# Fitting an antibody to an anti-sigma factor antagonist

How does an antibody cover a surface that is both greasy and charged? This largely helical site on the anti-sigma factor antagonist from an Anaerolineales bacterium sets leucines and phenylalanines alongside arginines and acidic residues. Every structure and binding effect here is a model prediction, not an experimental finding.

Target: MDIQIKQIDNIIIAHISGELNQKTSPALQERLIPLIQPDCKILLEMSNLSSLSSAGLRILLLLYRQINAGQGQVVLAGLTEMVEDTMSITGFLTFFTAYKTLDEGIAALRHNLIT

Starting antibody: VH: QVQLPESGPRLVKPSETLSLTCSVSGESISSSLSYWTWIRQHPGKGLEWIGNINDEELAIYSPSLKTRLTISIDTSKNQFYLRLNSATAADTAVYYCARLDNSYDSRGGLYFYMDVWGQGTTVTVSS VL: DIVMTQSPLSLPVTPGEPASISCRSSQSVLSKFGRNYLDWYLQKPGQSPQLLIYLASNRFSGVPDRFSGSGSGTYFTLKISRVEAEDVGVYYCMQVIDAQRTFGQGTKVEIK

This is the structural model for those sequences.
Amino acid sequence: MDIQIKQIDNIIIAHISGELNQKTSPALQERLIPLIQPDCKILLEMSNLSSLSSAGLRILLLLYRQINAGQGQVVLAGLTEMVEDTMSITGFLTFFTAYKTLDEGIAALRHNLIT
Amino acid sequence: QVQLPESGPRLVKPSETLSLTCSVSGESISSSLSYWTWIRQHPGKGLEWIGNINDEELAIYSPSLKTRLTISIDTSKNQFYLRLNSATAADTAVYYCARLDNSYDSRGGLYFYMDVWGQGTTVTVSS
Amino acid sequence: DIVMTQSPLSLPVTPGEPASISCRSSQSVLSKFGRNYLDWYLQKPGQSPQLLIYLASNRFSGVPDRFSGSGSGTYFTLKISRVEAEDVGVYYCMQVIDAQRTFGQGTKVEIK
């Protein structure tokens, strides 16, 4: 699993590639938890995520709860059909807004700044 | 072997809260990434899914019940619960709990199925 | 709301003969990933339901090979190639869309 962190304005973009499972989830947690700050804006770019296990879903829910507790926002972008299917049938899409592209996700996070 | 006995009052008065417990034995409720499910069966009728919860407290509810429904979980007691407010005679049913377990297909896709069911408990809502 | 319609609702059978049950959904249960989220359950008299078939066509562990599921999208069939006395009970199809689950009305299979 590879994680590339980039920042555009006040938006943190995490490019996640490979597999997210029990073996790889601790690395994701170690990289992203320290970035969670009050009012943070985080985009998870997942177009190169090839598989998502139940352990991976658990880590995504943990991240969501910590970001939301600090009044932050997290969105997803570029879900593959397999990953989208998994998140749909587990109800995870009730917590995460998923955008088709990275640019749509960035635009969505920027618009919430103009209120 | 995993078992899911249901328990709670067999008689509930109209407008009161219907409360049930599912006790999980034979595995830890938090050791797998399963969902824990409530299903009911009205007298002489078919099965109706109520909702499910995982050990991270992600709950999904039937749209028809969601305004009255709470499903909760206590991993330290190895139990999950059904709470249905404002009970009516239409809530009279046999209530089952079930494990919604998961596996992977050959393409690595995750899927879910209800593989273990409780024995069921009858709840009557009447004056 | 998704409606799952089973046919027939009552199915008297003679042991040793085949049986077939259909299930129609008001929306496609075929995902973009190419999976049909349609399961079959059997509730034997006096028992809790048990899983027979998941993802339209996969037999659950311990289910005899006389049971088979087929279909895609909105129309599904459960077949029993040679009915046995232990196969009596109520058969349910169930769909999953957006993590929500809907059962069909049930098909009561009994020996004539």

Residues are numbered sequentially along each chain, without an antibody numbering scheme. Each design edits the best design so far and is compared with it.

## Heavy-chain L to F at position 58; light-chain A to G at position 99

The modelled interface improves, and both edits stay. In CDR-H2, phenylalanine keeps leucine's contacts with target F92 and F95 and also reaches L61 and G91, plausibly filling this hydrophobic patch better. In CDR-L3, glycine gives up alanine's packing but adds a backbone hydrogen bond to target I89. Either edit could be responsible.

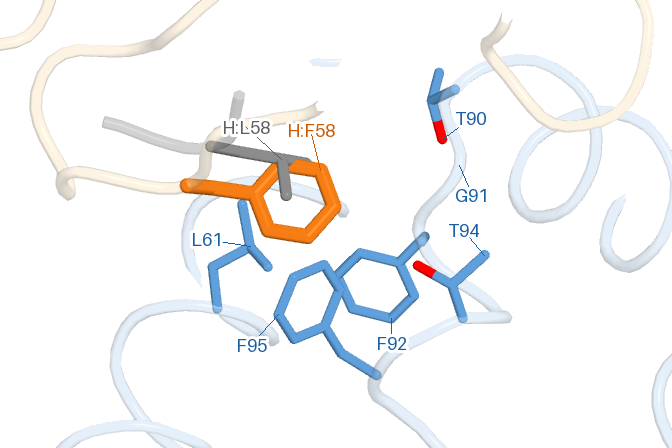
Heavy-chain L (gray) to F (orange) at position 58, with target L61, F92 and F95 in blue. Throughout, dashed lines are the polar contacts of just the one model drawn; the text goes by what most predictions agree on, which may be fewer bonds.

## Heavy-chain L to Y at position 33 and E to L at 56; light-chain F to S at 33

This trio is predicted to improve binding and is carried forward. Heavy-chain Y33, in CDR-H1, adds packing against target R58. Heavy-chain L56 trades a salt bridge with that arginine for nonpolar contact with target L61. In CDR-L1, light-chain S33 hydrogen-bonds to target D85, and its hydroxyl may suit this acidic neighborhood better than a ring.

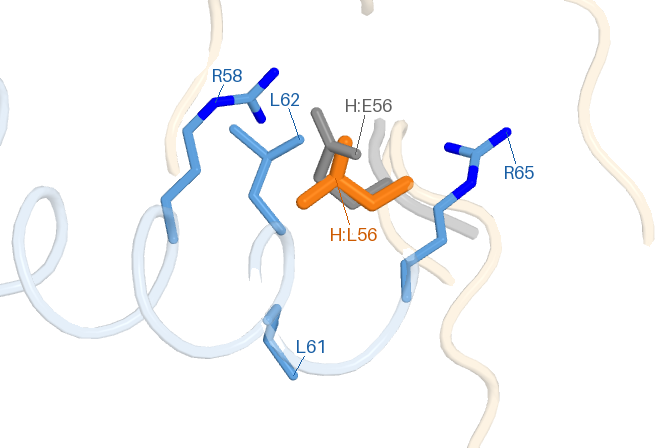
Heavy-chain E to L at position 56, with target R58, L61, L62 and R65.

## Light-chain V to R at position 96 and D to N at 98

The modelled interface deteriorates, so these CDR-L3 edits are dropped. Arginine loses valine's packing against target I89, probably a poor partner for a charged group. Asparagine here loses aspartate's hydrogen bond to target S88.

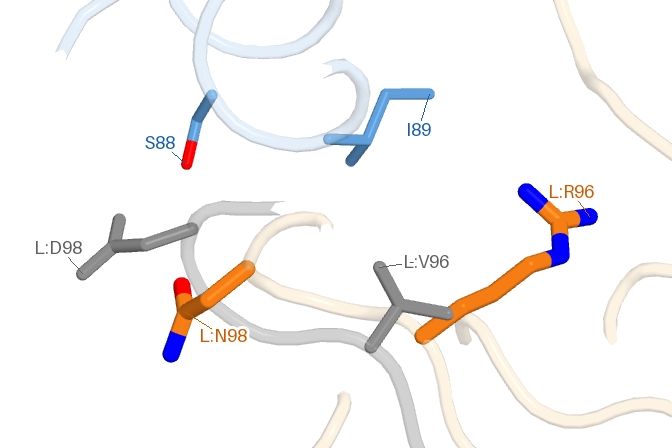
Light-chain V to R at position 96 and D to N at 98, with target S88 and I89.

## Heavy-chain S to A at position 30, L to M at 56 and F to Y at 112

Predicted binding holds about level, and nothing is kept. Methionine covers the same target residues as leucine and adds a backbone hydrogen bond to target R65. The CDR-H3 tyrosine retains target T90 but loses I89, while heavy-chain S30 has little contact to lose.

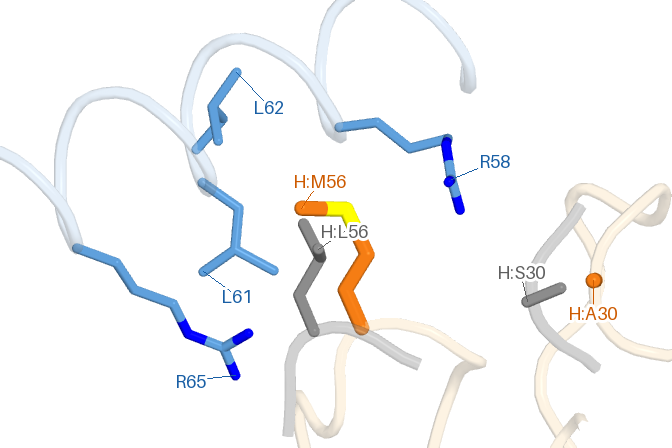
Heavy-chain L to M at position 56 and S to A at 30, with target R58, L61, L62 and R65.

## Heavy-chain E to K at position 57; light-chain R to H at 35, Y to I at 37 and V to N at 96

The modelled interface fares about the same, so the edits are set aside. The CDR-L1 edits remove a salt bridge and a hydrogen bond to target D85, although isoleucine still rests against I89. New contacts may compensate, including a hydrogen bond from light-chain N96 to the backbone of target I89.

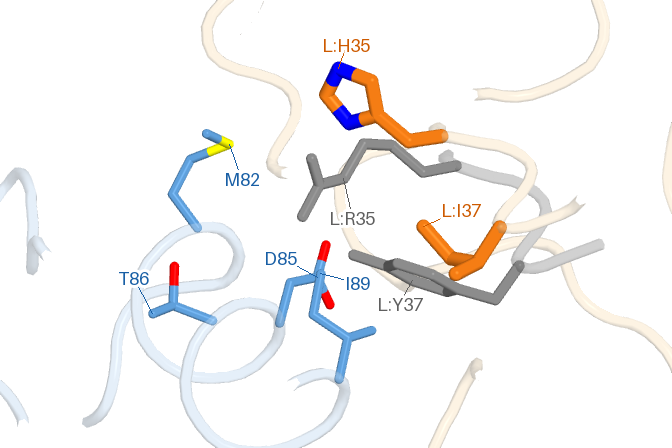
Light-chain Y to I at position 37 and R to H at 35, with target D85 and I89.

## Heavy-chain Y to F at position 35, A to V at 59 and Y to F at 104; light-chain S to D at 33

These edits are predicted to impair binding and are discarded. Light-chain D33 replaces a hydrogen bond to target D85 with a nearby like charge, suggesting repulsion. In CDR-H3, heavy-chain F104 also loses tyrosine's hydrogen bond to the backbone of target S54.

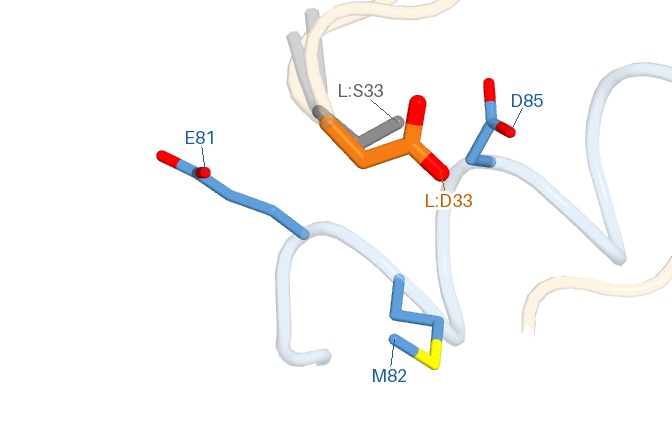
Light-chain S to D at position 33, with target E81, M82 and D85.

## Heavy-chain L to E at position 56, I to S at 60 and G to I at 109

Predicted binding weakens, and the design is dropped. Glutamate regains its salt bridge with target R58 but loses L62, while serine gives up isoleucine's packing against target G91 and F95. These CDR-H2 losses seem to outweigh the new contact between heavy-chain I109 and target M82.

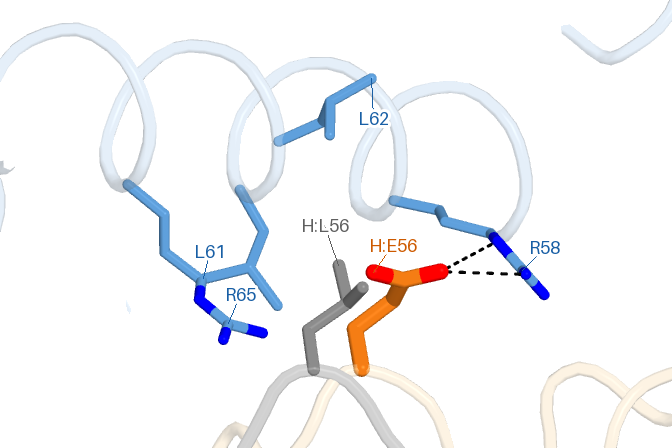
Heavy-chain L to E at position 56, with target R58, L61, L62 and R65.

## Heavy-chain D to V at position 55 and Y to G at 111; light-chain Y to R at 37

The modelled interface deteriorates sharply, and no edit survives. Valine cannot keep aspartate's salt bridge with target R58, and glycine removes a CDR-H3 ring that grazes target I89. Light-chain R37 hydrogen-bonds to target S88 but, despite its complementary charge, loses tyrosine's hold on D85.

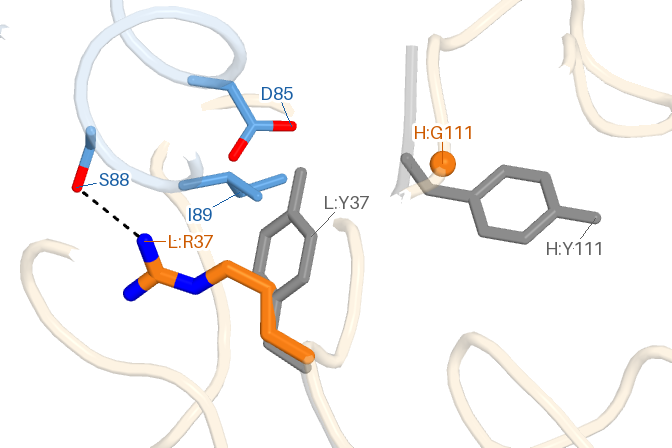
Light-chain Y to R at position 37 and heavy-chain Y to G at 111, with target D85, S88 and I89.

## Heavy-chain D to V at position 55; light-chain R to M at 35

Predicted binding hardly changes, so the best design so far stands. Salt bridges to target R58 and D85 vanish, perhaps offset by new backbone hydrogen bonds to both. Since valine is tolerated here, the previous design's decline more likely involves its other edits.

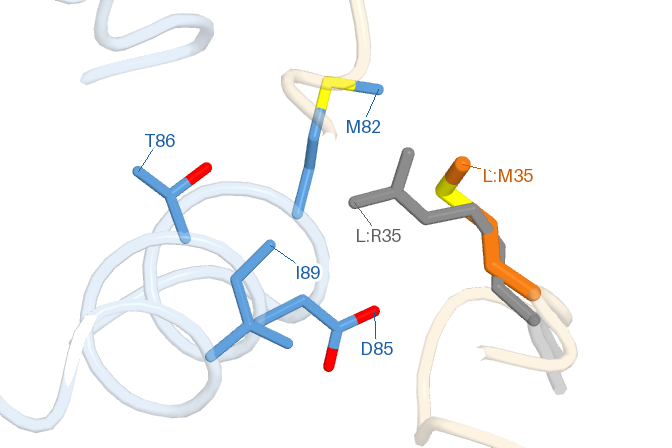
Light-chain R to M at position 35, with target M82, D85 and I89.

## Heavy-chain N to K at position 54 and R to L at 107

This pair is predicted to impair binding and is left behind. The CDR-H2 lysine brings positive charge close to target R58, a likely penalty. In CDR-H3, heavy-chain position 107 only brushes target M82 with either side chain.

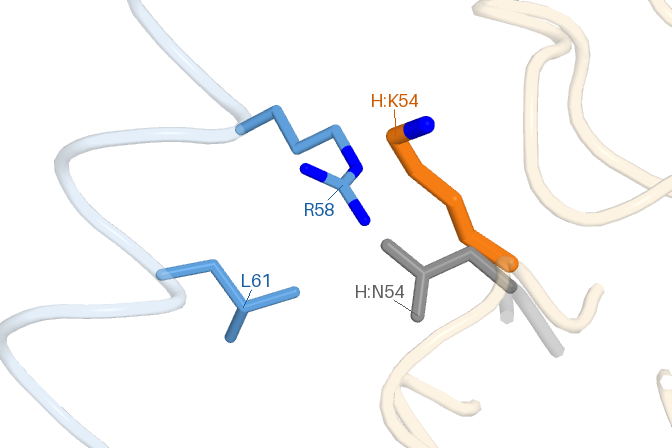
Heavy-chain N to K at position 54, with target R58 and L61.

## Heavy-chain E to G at position 57, S to P at 103 and R to G at 107; light-chain D to N at 98

The modelled interface improves, making this the best design so far. Direct contacts do not explain why: the new heavy-chain residues make no lasting contact, and light-chain N98 simply preserves the hydrogen bond to target S88. Glycine and proline may reshape the loops, since heavy-chain Y35 and N54 now meet target F92 while heavy-chain Y104 loses its contacts.

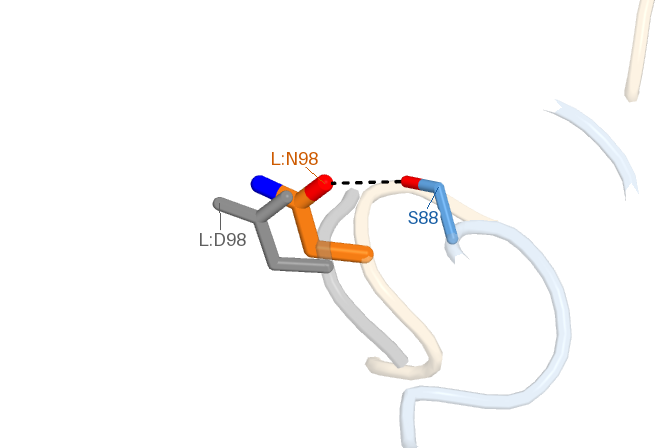
Light-chain D to N at position 98, with target S88.

## Heavy-chain Y to F at position 33, Y to R at 35, F to P at 58 and D to T at 105

Predicted binding suffers badly, and the edits are discarded. Proline loses phenylalanine's contacts with target L61, R65 and F92, while arginine loses tyrosine's with T90 and F92. Heavy-chain F33 also misses target Q22. Uncovering the hydrophobic patch around target F92 is a plausible cause.

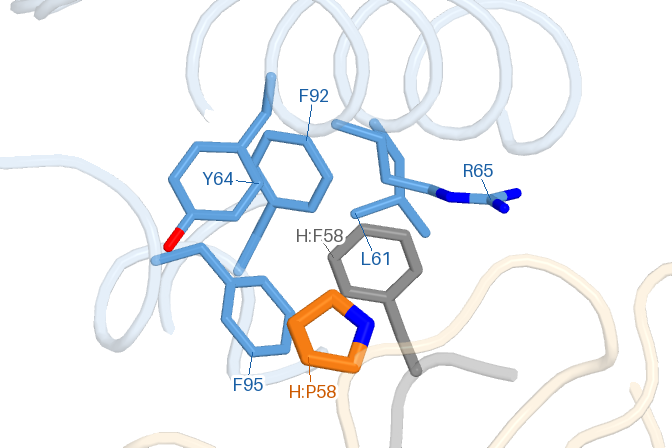
Heavy-chain F to P at position 58, with target L61, Y64, F92 and F95.

## Heavy-chain G to R at position 107; light-chain R to Y at 101

The modelled interface is about as good as before, and neither edit is adopted. The restored arginine finds no steady partner on the target, and the CDR-L3 tyrosine only skims target I89, so both positions look peripheral.

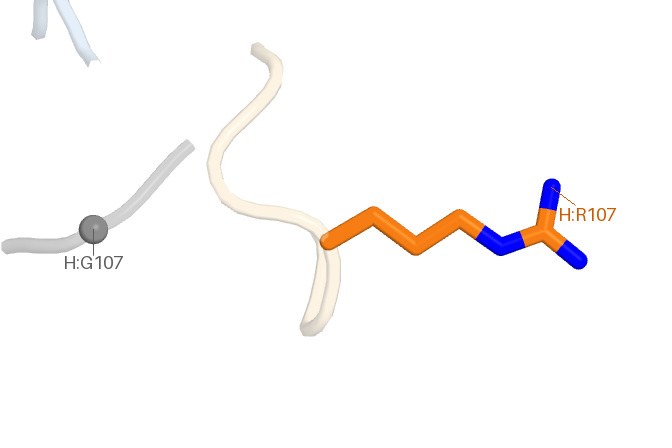
Heavy-chain G to R at position 107, with the old antibody overlaid on the new pose and no target residue close enough to draw.

## Heavy-chain L to Y at position 56; light-chain S to L at 31 and Y to R at 37

This combination is predicted to impair binding severely and is dropped. Both CDR-L1 edits remove hydrogen bonds to target D85, possibly leaving its charge poorly satisfied beside the new leucine. Light-chain R37 also loses contact with target I89, while heavy-chain Y56 shifts from target L62 to L61.

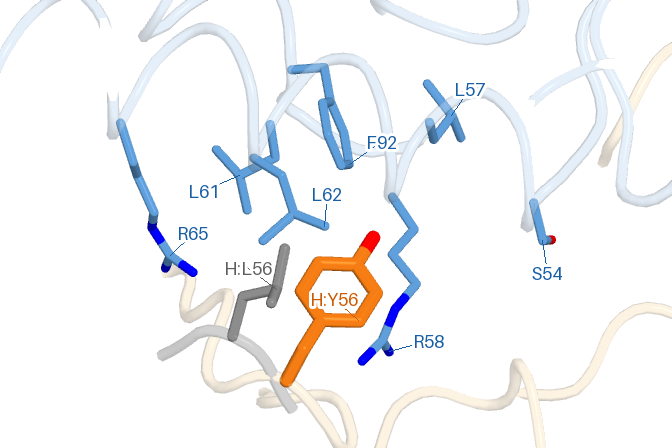
Heavy-chain L to Y at position 56, with target R58, L61, L62 and R65.

## What this target wants

The best design overall combines the edits of the first, second and eleventh designs, and is predicted to bind far better than the start.

Final antibody: VH: QVQLPESGPRLVKPSETLSLTCSVSGESISSSYSYWTWIRQHPGKGLEWIGNINDLGFAIYSPSLKTRLTISIDTSKNQFYLRLNSATAADTAVYYCARLDNPYDSGGGLYFYMDVWGQGTTVTVSS VL: DIVMTQSPLSLPVTPGEPASISCRSSQSVLSKSGRNYLDWYLQKPGQSPQLLIYLASNRFSGVPDRFSGSGSGTYFTLKISRVEAEDVGVYYCMQVINGQRTFGQGTKVEIK

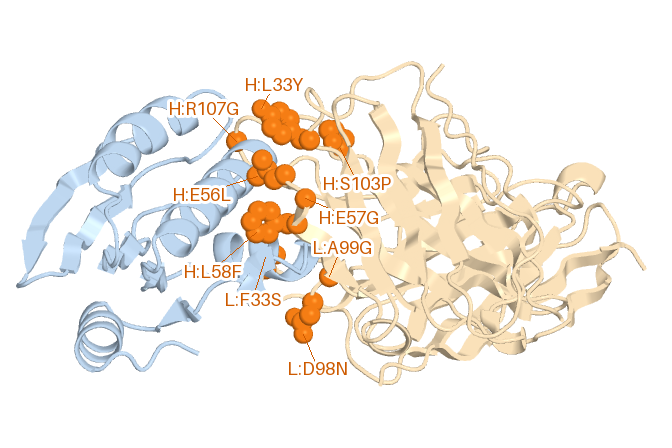
The final complex, with the target pale blue, the antibody pale orange and side chains that differ from the start as orange spheres.

The predictions favor aromatic and aliphatic cover around target F92, supplied by heavy-chain Y35, F58 and I60. Beside target R58, they favor heavy-chain Y33 and leucine or methionine at position 56. Target D85 suits neutral hydrogen-bond donors, here light-chain S31, S33 and Y37, although isoleucine at 37 is tolerated in one combination. Target I89 takes nonpolar packing and a backbone hydrogen bond with light-chain G99. Individual salt bridges appear replaceable.

Because the edits come in groups, these preferences remain inferences. The predictions argue against like charges beside target R58 or D85, against arginine at light-chain position 37, and against stripping the hydrophobic cover from target F92 and F95.